# Mutating a nanobody against an actinomycete DNA hydrolase

The surface this nanobody covers on its target, a DNA hydrolase from Actinomycetes, is formed by several strands, nearby loops and the helix at the end of the chain. It mixes hydrophobic side chains with polar and charged ones. All structures and binding effects described here are computed, with none measured by experiment.

Target sequence: MSETFETIRYTADVVLIDTNGRVLLIERGWDPYEGCWALPGGHVDPGETSRAAAARELEEETGVPVAADELRQLGVWDAPGRDPRGRYVTVAYLAVVPAGTPTTAGDDARRAEWWPLDALPTLAFDHADILAAI

Starting nanobody sequence: QVQLVESGGGLVQPGGSLRLSCVASGFTSDAVLMNWFRQAPGKEREFVAGVLLKFSIIYYADSVKGRFTVSRDDAKNTVYLQMNSLKPEDTGVYYCKRVLLFSGDDLWGQGTQVTVSS

A model of the two together, with the target as the first chain:
Amino acid sequence: MSETFETIRYTADVVLIDTNGRVLLIERGWDPYEGCWALPGGHVDPGETSRAAAARELEEETGVPVAADELRQLGVWDAPGRDPRGRYVTVAYLAVVPAGTPTTAGDDARRAEWWPLDALPTLAFDHADILAAI
Amino acid sequence: QVQLVESGGGLVQPGGSLRLSCVASGFTSDAVLMNWFRQAPGKEREFVAGVLLKFSIIYYADSVKGRFTVSRDDAKNTVYLQMNSLKPEDTGVYYCKRVLLFSGDDLWGQGTQVTVSS
């Protein structure tokens, strides 16, 4: 019997690396994982591809414009428990930008900061697993 | 125990070419990036070119784009920097740097001198 379908929340995240070996992360201001750091990203809007959502959320949260066609799909993370709020699936994307690329905090971010890949802060969700894929 | 060794530097006339090599030895690593930097006397080290190793995504500083090419030979743990159409402003010590995920240790080579003089 399959009278119901599981609701899946569809998101996209970006691993943005600079040419000095740093990754751009956002400090979370809300639970879950308040005070931890996360990849820029968010929900895929109705009618939007995950690639378009990744580019949009990156710019909204960090001010960094990367064209959607310059994002390389890294993979999909869909473990049932990866997000304590419910069943979340994310498509992660990868891009490289020059060191010194300006950033600004977006509407819903506490801080956007560049972190060395070899000295990462405490990461939210399964974002450490996403970074391990690069 | 891990070492990066640059080679291939030298003295060259403007318009000439050199190929630099960066050879990693000592262990198989989960390196994420290999970047080339250069440093002219009295100036800060500056980014030249690099590669995100797993996906072979190659990137260049604007000042060298179109003149320099990164390539690699994974069997030899080597990344190359082919430098064409060299200019006096390309003079400096060239370093390679490999970034390892989660390790806390950045790896730099000792550098190789490139001199472009008329």

Residues are numbered sequentially along each chain, without an antibody numbering scheme. The binder's three variable loops are CDR1, CDR2 and CDR3. Each candidate mutates the binder and is compared with the parent sequence, meaning the best design so far.

## Ser29 to Pro

Ser29, in CDR1, makes no steady contact with the target. The Pro variant is predicted to bind on par with the parent sequence, which is retained. Proline restricts the backbone, but it makes no steady contact either, which probably explains the indifference.

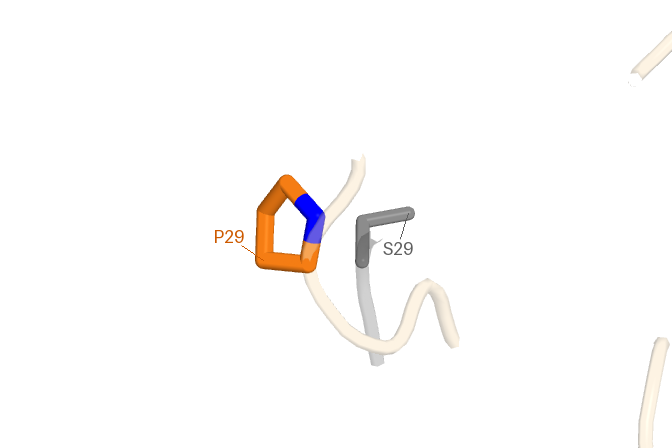
Ser29 to Pro, with the old side chain gray and the new one orange; target residues, blue in the close-ups, are too distant to be drawn here. The close-ups each come from a single predicted structure, whose polar contacts are dashed; the text follows the consensus of the predictions, so the two can differ.

## Val99 to Ile

Val99, in CDR3, lightly brushes the target's Gly21 and Leu117. If it becomes Ile, predicted binding stays flat, so Val remains. The extra carbon brings target Asn20 within reach, but the contacts are all still glancing and probably bury little more surface.

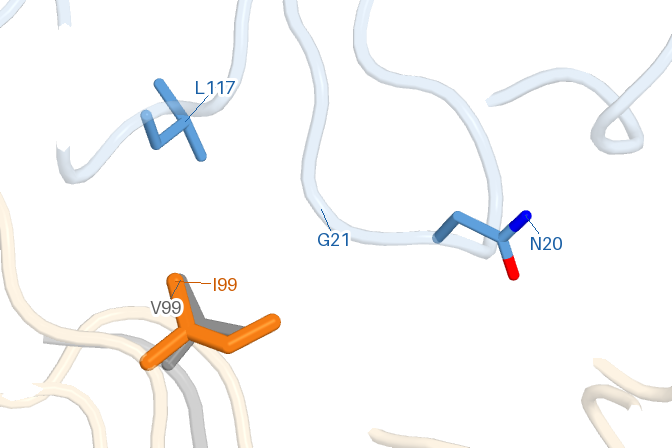
Val99 to Ile, beside target Asn20, Gly21 and Leu117.

## Leu52 to Ser and Phe55 to Asp

Both residues lie in CDR2. Leu52 rests against target Leu94, while Phe55 lies against target Arg72, Leu74, Leu94 and Ile134 and hydrogen-bonds through its backbone to Arg72. Once both mutations are introduced, the nanobody becomes a weaker binder in the model, and the pair is discarded.

Ser52 and Asp55 only graze the target. Binder Lys54 also loses its hydrogen bond to the backbone of target Ala133, although binder Val99 settles against target Leu117. Small polar groups probably cover this hydrophobic patch poorly, but the two mutations' effects cannot be separated.

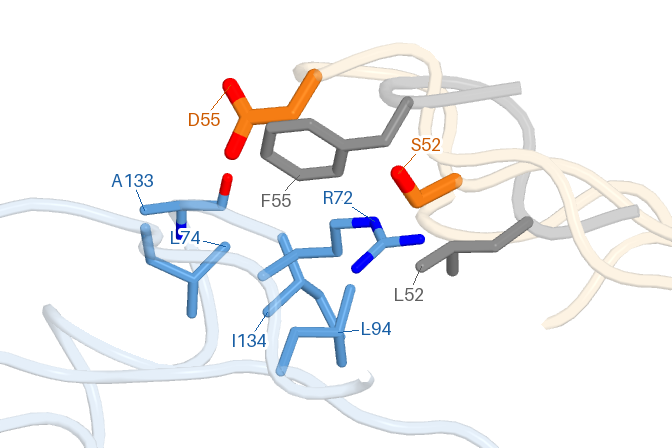
Phe55 to Asp and Leu52 to Ser, with target Arg72, Leu74, Leu94, Ala133 and Ile134.

## Tyr59 to Met

Tyr59, just past the tip of CDR2, lies against target Thr19 and Val96. The predicted outcome of changing it to Met is no real change in binding, and Tyr stays. Methionine keeps both contacts, and binder Phe37 now meets target Asn20. A flexible hydrophobic chain apparently serves as well as the ring.

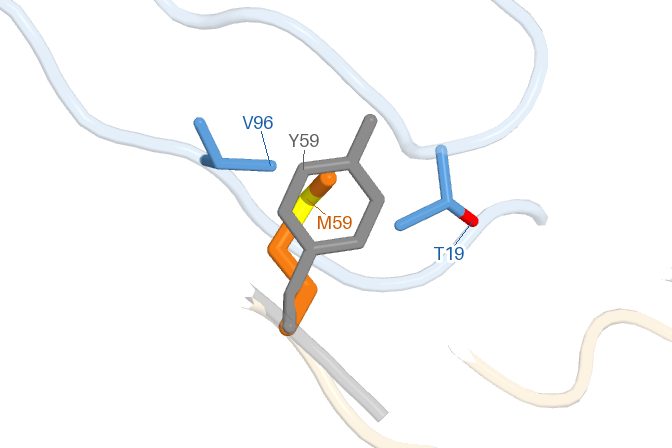
Tyr59 to Met, with target Thr19 and Val96.

## Ile57 to Arg and Leu100 to Trp

Ile57, in CDR2, leans on target Arg72, and Leu100, in CDR3, skims target Asp118. In the prediction, this double mutant looks like a step backward, and it is dropped.

Arg57 trades the contact with Arg72 for a hydrogen bond to the backbone of target Glu70. Trp100 only brushes target Leu117 and Asp118, while binder Leu101 and Phe102 gain contacts with target Leu131 and Ala128, respectively. A positive charge near Arg72 may be unfavorable, as may the bulk of tryptophan, but neither is tested alone.

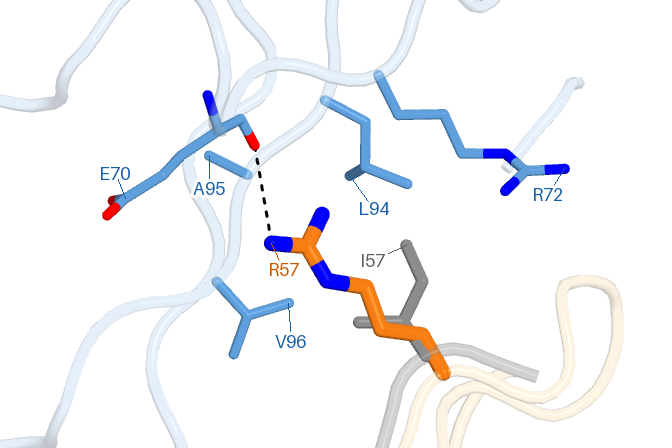
Ile57 to Arg, with target Glu70, Arg72, Leu94, Ala95 and Val96.

## Asp106 to Lys

Asp106, in CDR3, holds its negative charge close to that of target Asp118. The Lys variant's computed binding matches that of the parent sequence, so Asp is kept. Lysine does replace the repulsion with a salt bridge. Such pairs often yield little when exposed to water, which may be the case here.

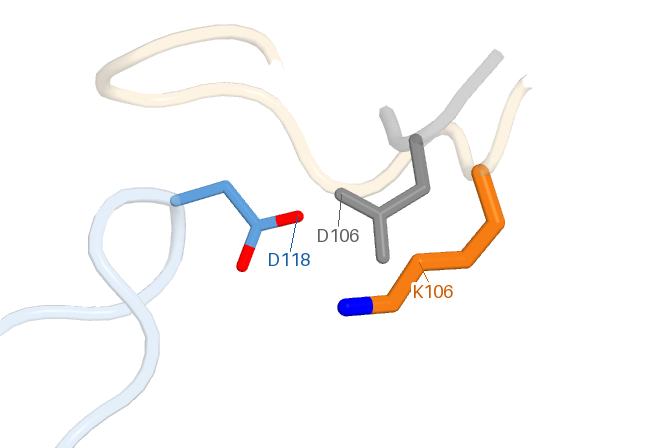
Asp106 to Lys, beside target Asp118.

## Gly104 to His

Gly104, in CDR3, makes only slight contact with target Asp118. If His is placed here, binding is expected to stay level, and the parent sequence stands. Histidine touches Asp118 just as lightly, suggesting that the ring has room but nothing to grip.

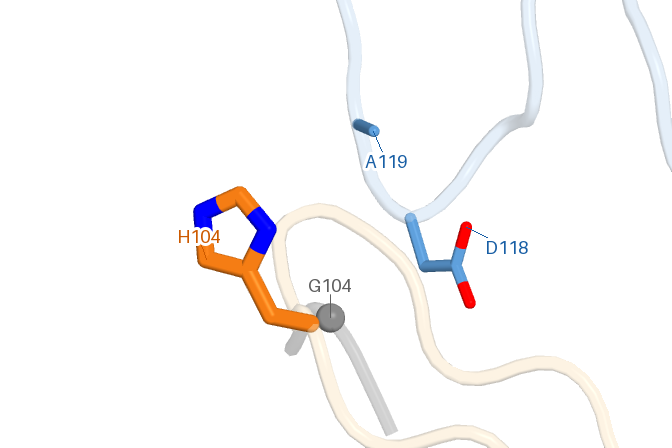
Gly104 to His, near target Asp118 and Ala119.

## Leu33 to Val and Leu100 to Trp

Leu33, in CDR1, sits against target Ile17, while Leu100 skims target Asp118. With both mutations in place, the nanobody is predicted to bind more weakly, and neither is kept.

The shorter Val33 has no steady contact, Trp100 again only grazes target Leu117 and Asp118, and binder Phe102 leaves target Ala132. Lost reach at position 33 is a plausible cause. However, Trp100 has now appeared in two weaker candidates and could be responsible as well.

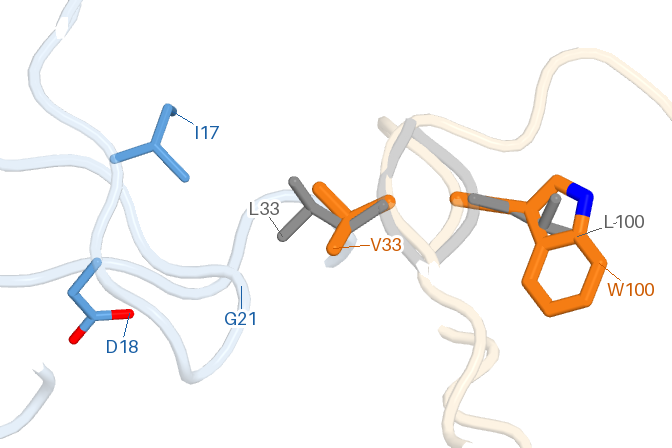
Leu33 to Val and Leu100 to Trp, with target Ile17, Asp18 and Gly21.

## Leu100 to Gly and Asp105 to Tyr

Each of these CDR3 residues makes only marginal contact with target Asp118. The computed outcome of the pair is a gain in binding, and this candidate becomes the parent sequence.

Tyr105 hydrogen-bonds through its backbone to Asp118, Gly100 brushes target Leu117 and Asp118, and binder Val99 presses against Leu117. Because the new bond uses the backbone, the benefit may come from how the loop sits. Glycine's flexibility or the removal of a negative charge near Asp118 could each help, so the credit belongs to the pair.

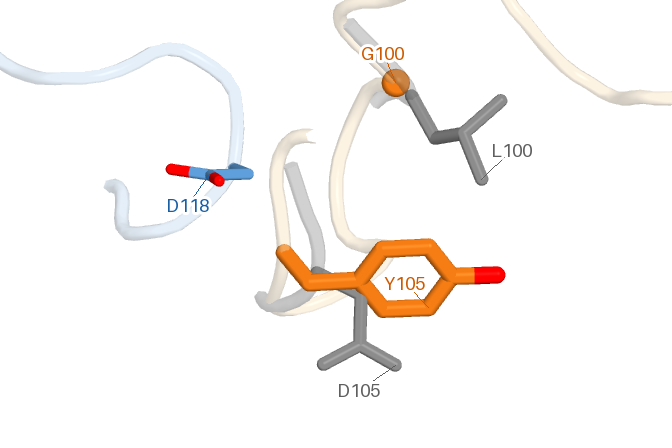
Leu100 to Gly and Asp105 to Tyr, beside target Asp118.

## Phe55 to Tyr

Phe55 lies against target Arg72, Leu74, Leu94 and Ile134. In the model, the Tyr mutant looks like a wash, and Phe stays. Tyrosine preserves these contacts and adds a hydrogen bond to the backbone of target Ala133. That bond may do no more than repay the cost of taking a polar group out of water.

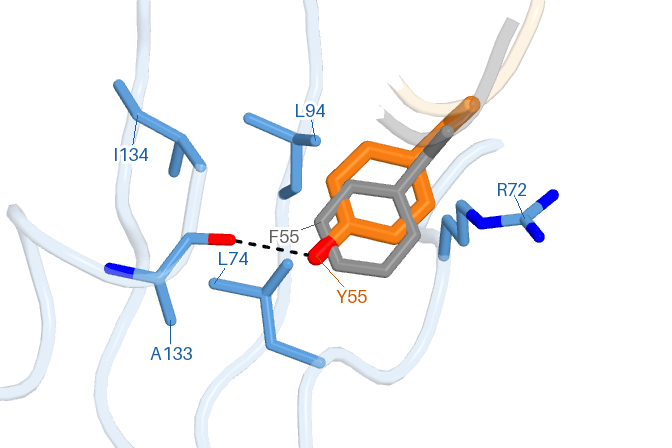
Phe55 to Tyr, among target Arg72, Leu74, Leu94, Ala133 and Ile134.

## Phe55 to Val and Tyr59 to Asn

Phe55 spans the patch from target Arg72 to Ile134, and Tyr59 covers target Thr19 and Val96. This variant's predicted binding is comparable to that of the parent sequence, which is retained.

Of those contacts, Val55 keeps only Ile134 and Asn59 only Val96. Binder Leu33 and Val99 also lose contact with target Ile17 and Gly21, respectively. Meanwhile, binder Lys54 moves its hydrogen bond from the backbone of target Ala133 to that of Ala132, and binder Lys97 gains one to the backbone of target Asn20. These bonds may compensate, but the contacts do not fully explain why so much packing can go.

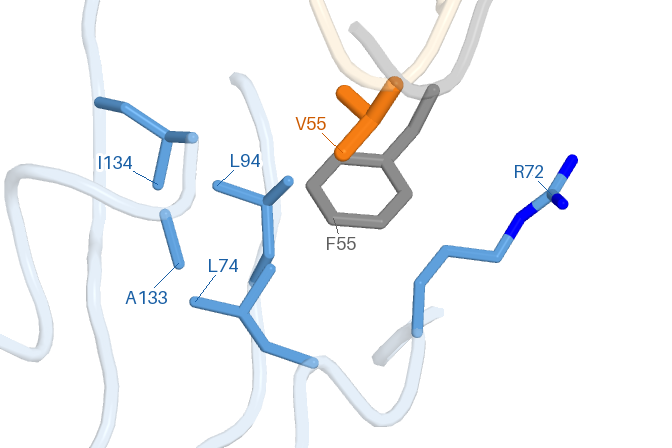
Phe55 to Val, with target Arg72, Leu74, Leu94, Ala133 and Ile134.

## Tyr59 to Phe

Tyr59 contacts target Thr19 and Val96. If it becomes Phe, modelled binding stays flat, so the mutation is not kept. The ring holds both contacts, suggesting that the hydroxyl is dispensable. Elsewhere, binder Lys97 gains a hydrogen bond to the backbone of target Asn20, and binder Leu33 leaves target Ile17.

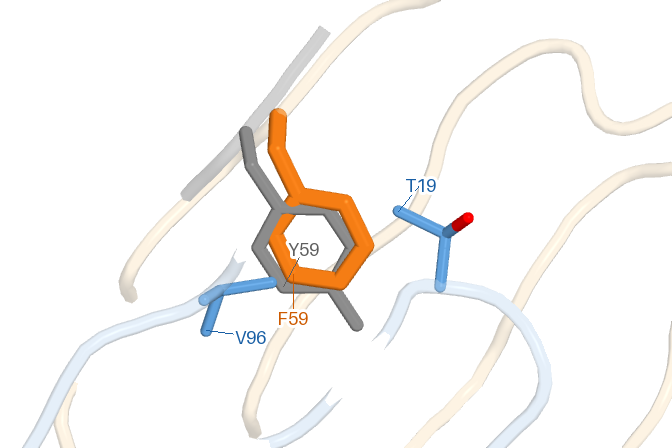
Tyr59 to Phe, with target Thr19 and Val96.

## Asn35 to Met and Gly100 to Asn

Asn35, at the end of CDR1, hydrogen-bonds to the backbone of target Thr19, while Gly100 brushes target Leu117 and Asp118. Once both are mutated, the nanobody is predicted to be neither a tighter nor a weaker binder, and the parent sequence stands.

Met35 gives up the bond and rests on target Asn20, while Asn100 touches as lightly as glycine. Binder Lys54 gains packing with target Ala133, but binder Leu33 and Val99 leave target Ile17 and Gly21. The gains and losses may simply cancel.

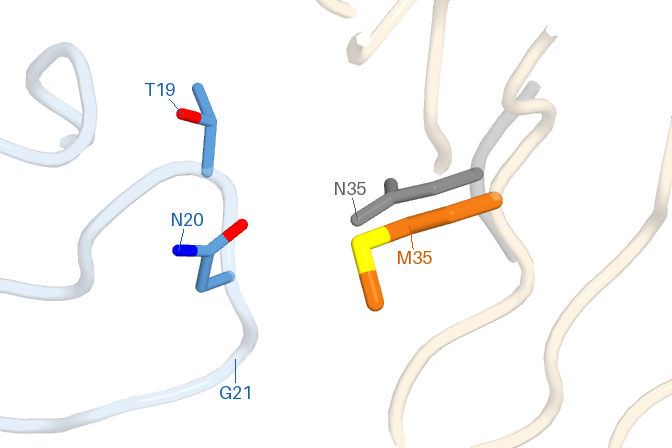
Asn35 to Met, beside target Thr19, Asn20 and Gly21.

## Leu52 to Phe

Leu52 rests against target Leu94. The predicted outcome of changing it to Phe is stronger binding, and Phe52 enters the parent sequence.

The ring reaches target Val96 and Ile134 as well as Leu94. Binder Val32, Lys54 and Ile57 gain contacts with target Leu117, Leu74 and Val96, respectively, while binder Val99 eases off Leu117. As the only mutation, Phe52 earns the credit, probably because its broad face covers more hydrophobic surface.

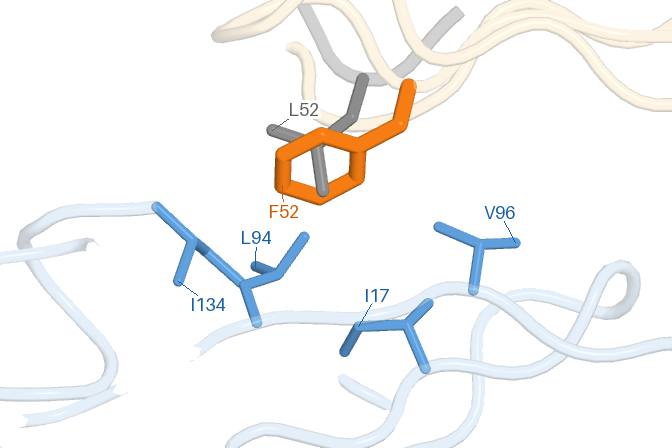
Leu52 to Phe, among target Ile17, Leu94, Val96 and Ile134.

## Leu33 to Ile and Phe52 to Leu

Leu33 sits against target Ile17, and Phe52 covers target Leu94, Val96 and Ile134. This double mutant looks like a setback in the prediction and is discarded.

Ile33 only grazes target Ile17, Gly21 and Leu117, and Leu52 retains just Leu94. The contacts that binder Val32, Lys54 and Ile57 gained with Phe52 disappear, and Ile57 returns to target Arg72. Removing the ring could account for the loss by itself, so the effect of Ile33 remains uncertain.

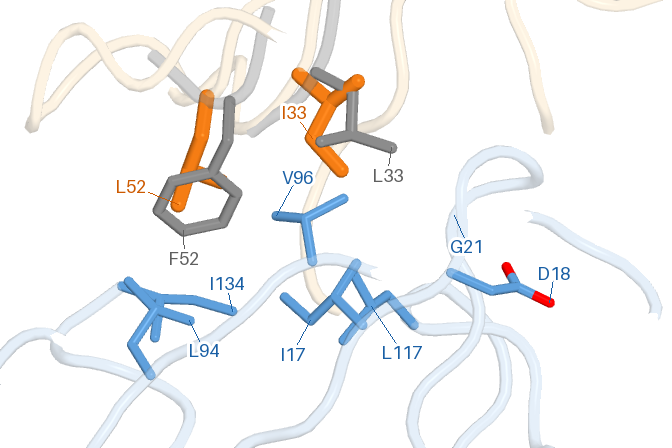
Leu33 to Ile and Phe52 to Leu, with target residues including Ile17, Leu94, Val96 and Ile134.

## Val32 to Thr

Val32, in CDR1, lies against target Leu117 and Ile134. The Thr variant is predicted to bind more strongly than the parent sequence and takes its place.

Threonine resembles valine in shape but carries a hydroxyl, and it makes no steady target contact. Binder Leu33 now meets target Thr19, while binder Phe55 gains contact with target Ile134 and a hydrogen bond from its backbone to target Arg72. Binder Lys54, Ile57 and Leu101 lose contacts with target Leu74, Val96 and Ala132, respectively. The loops may settle more favorably, though this mixed exchange does not clearly explain the gain.

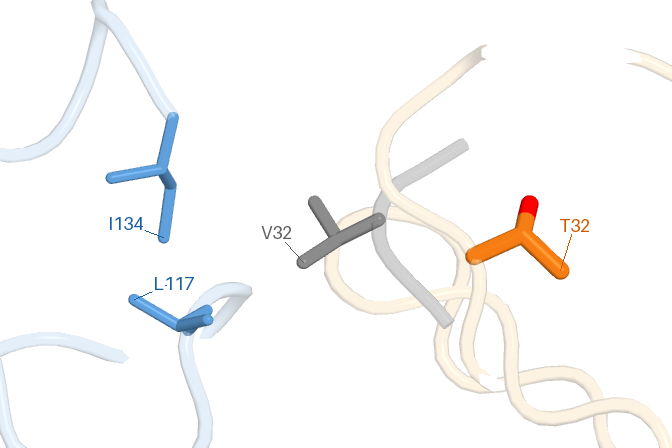
Val32 to Thr, with target Leu117 and Ile134.

## Val99 to Leu

Val99 now skims target Thr19, Asn20 and Gly21. If it becomes Leu, computed binding holds steady, and Val is kept. Leucine makes firmer contact with Asn20, but this polar loop probably offers little reward for added hydrophobic bulk, as Ile also suggested.

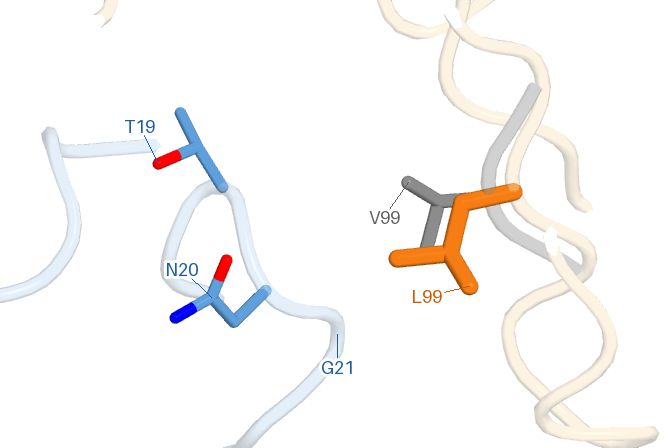
Val99 to Leu, beside target Thr19, Asn20 and Gly21.

## Phe55 to Ile and Tyr59 to His

Phe55 lies against target Leu74, Leu94 and Ile134, with its backbone bonded to target Arg72. Tyr59 covers target Thr19 and Val96. Once both mutations are introduced, the nanobody becomes a far weaker binder in the model, and the pair is rejected.

The binder shifts on the target, with Ile55 keeping only Ile134 and His59 only Val96. Binder Leu33 and Leu101 leave target Thr19 and Gly21, binder Thr32 and Phe52 meet target Ile134 and Ile17, and binder Lys54 switches its hydrogen bond from target Ala133 to Ala132. Lost packing alone is an incomplete explanation, since Val55 with Asn59 was tolerated in an earlier parent sequence. The particular side chains or the changed background may matter.

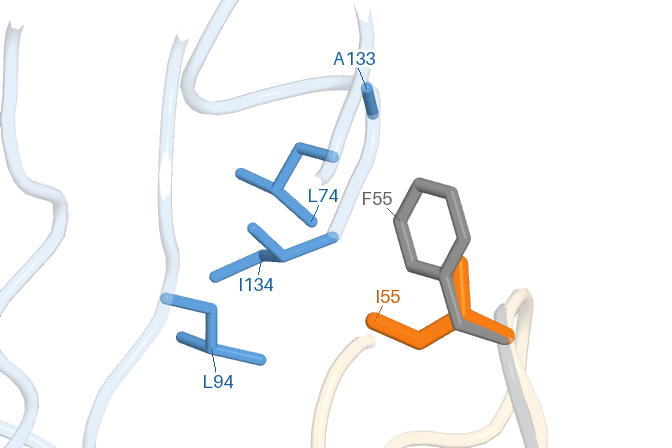
Phe55 to Ile, with the old binder laid onto the new pose and target Leu74, Leu94, Ala133 and Ile134 drawn.

## The resulting design

The best design overall carries Val32 to Thr, Leu52 to Phe, Leu100 to Gly and Asp105 to Tyr. It is predicted to bind far better than the starting nanobody, and its interface is modelled with confidence.

Final nanobody sequence: QVQLVESGGGLVQPGGSLRLSCVASGFTSDATLMNWFRQAPGKEREFVAGVFLKFSIIYYADSVKGRFTVSRDDAKNTVYLQMNSLKPEDTGVYYCKRVGLFSGYDLWGQGTQVTVSS

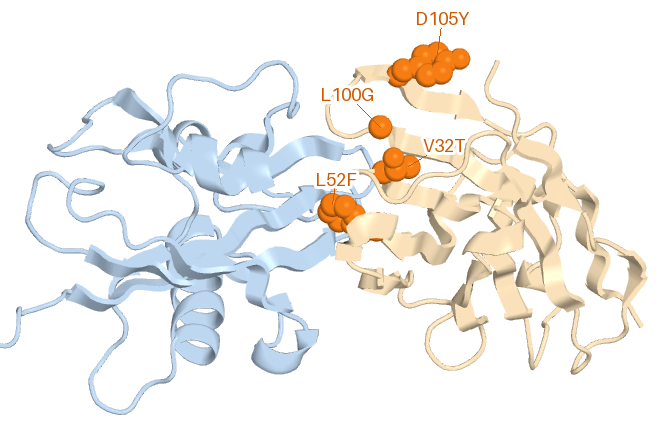
The final complex, with the target pale blue, the binder pale orange and the side chains that differ from the start as orange spheres.

## What this target wants from a binder

The predictions favor broad hydrophobic coverage of target Leu74, Leu94, Val96 and Ile134, supplied mainly by CDR2. Phe is preferred to Leu at binder position 52, Phe or Tyr serves at 55, and Tyr, Phe or Met serves at 59. Binder Ile57 lies against target Arg72 and Leu94, and binder Lys54 bonds to the backbone of target Ala133.

Around target Thr19, the favored design uses Leu33, framework Phe47 and a hydrogen bond from Asn35. In CDR3, Leu101 and Phe102 cover target Leu117, though substitutes for them are untested. The predictions also favor Thr over Val at binder position 32, and Gly100 together with Tyr105.

The combinations to avoid, according to the predictions, are Ser52 with Asp55, Trp100 with either Arg57 or Val33, Ile33 with a return to Leu52, and especially Ile55 with His59. Added bulk at binder positions 99 and 104, or a salt bridge from 106, brings no clear predicted benefit.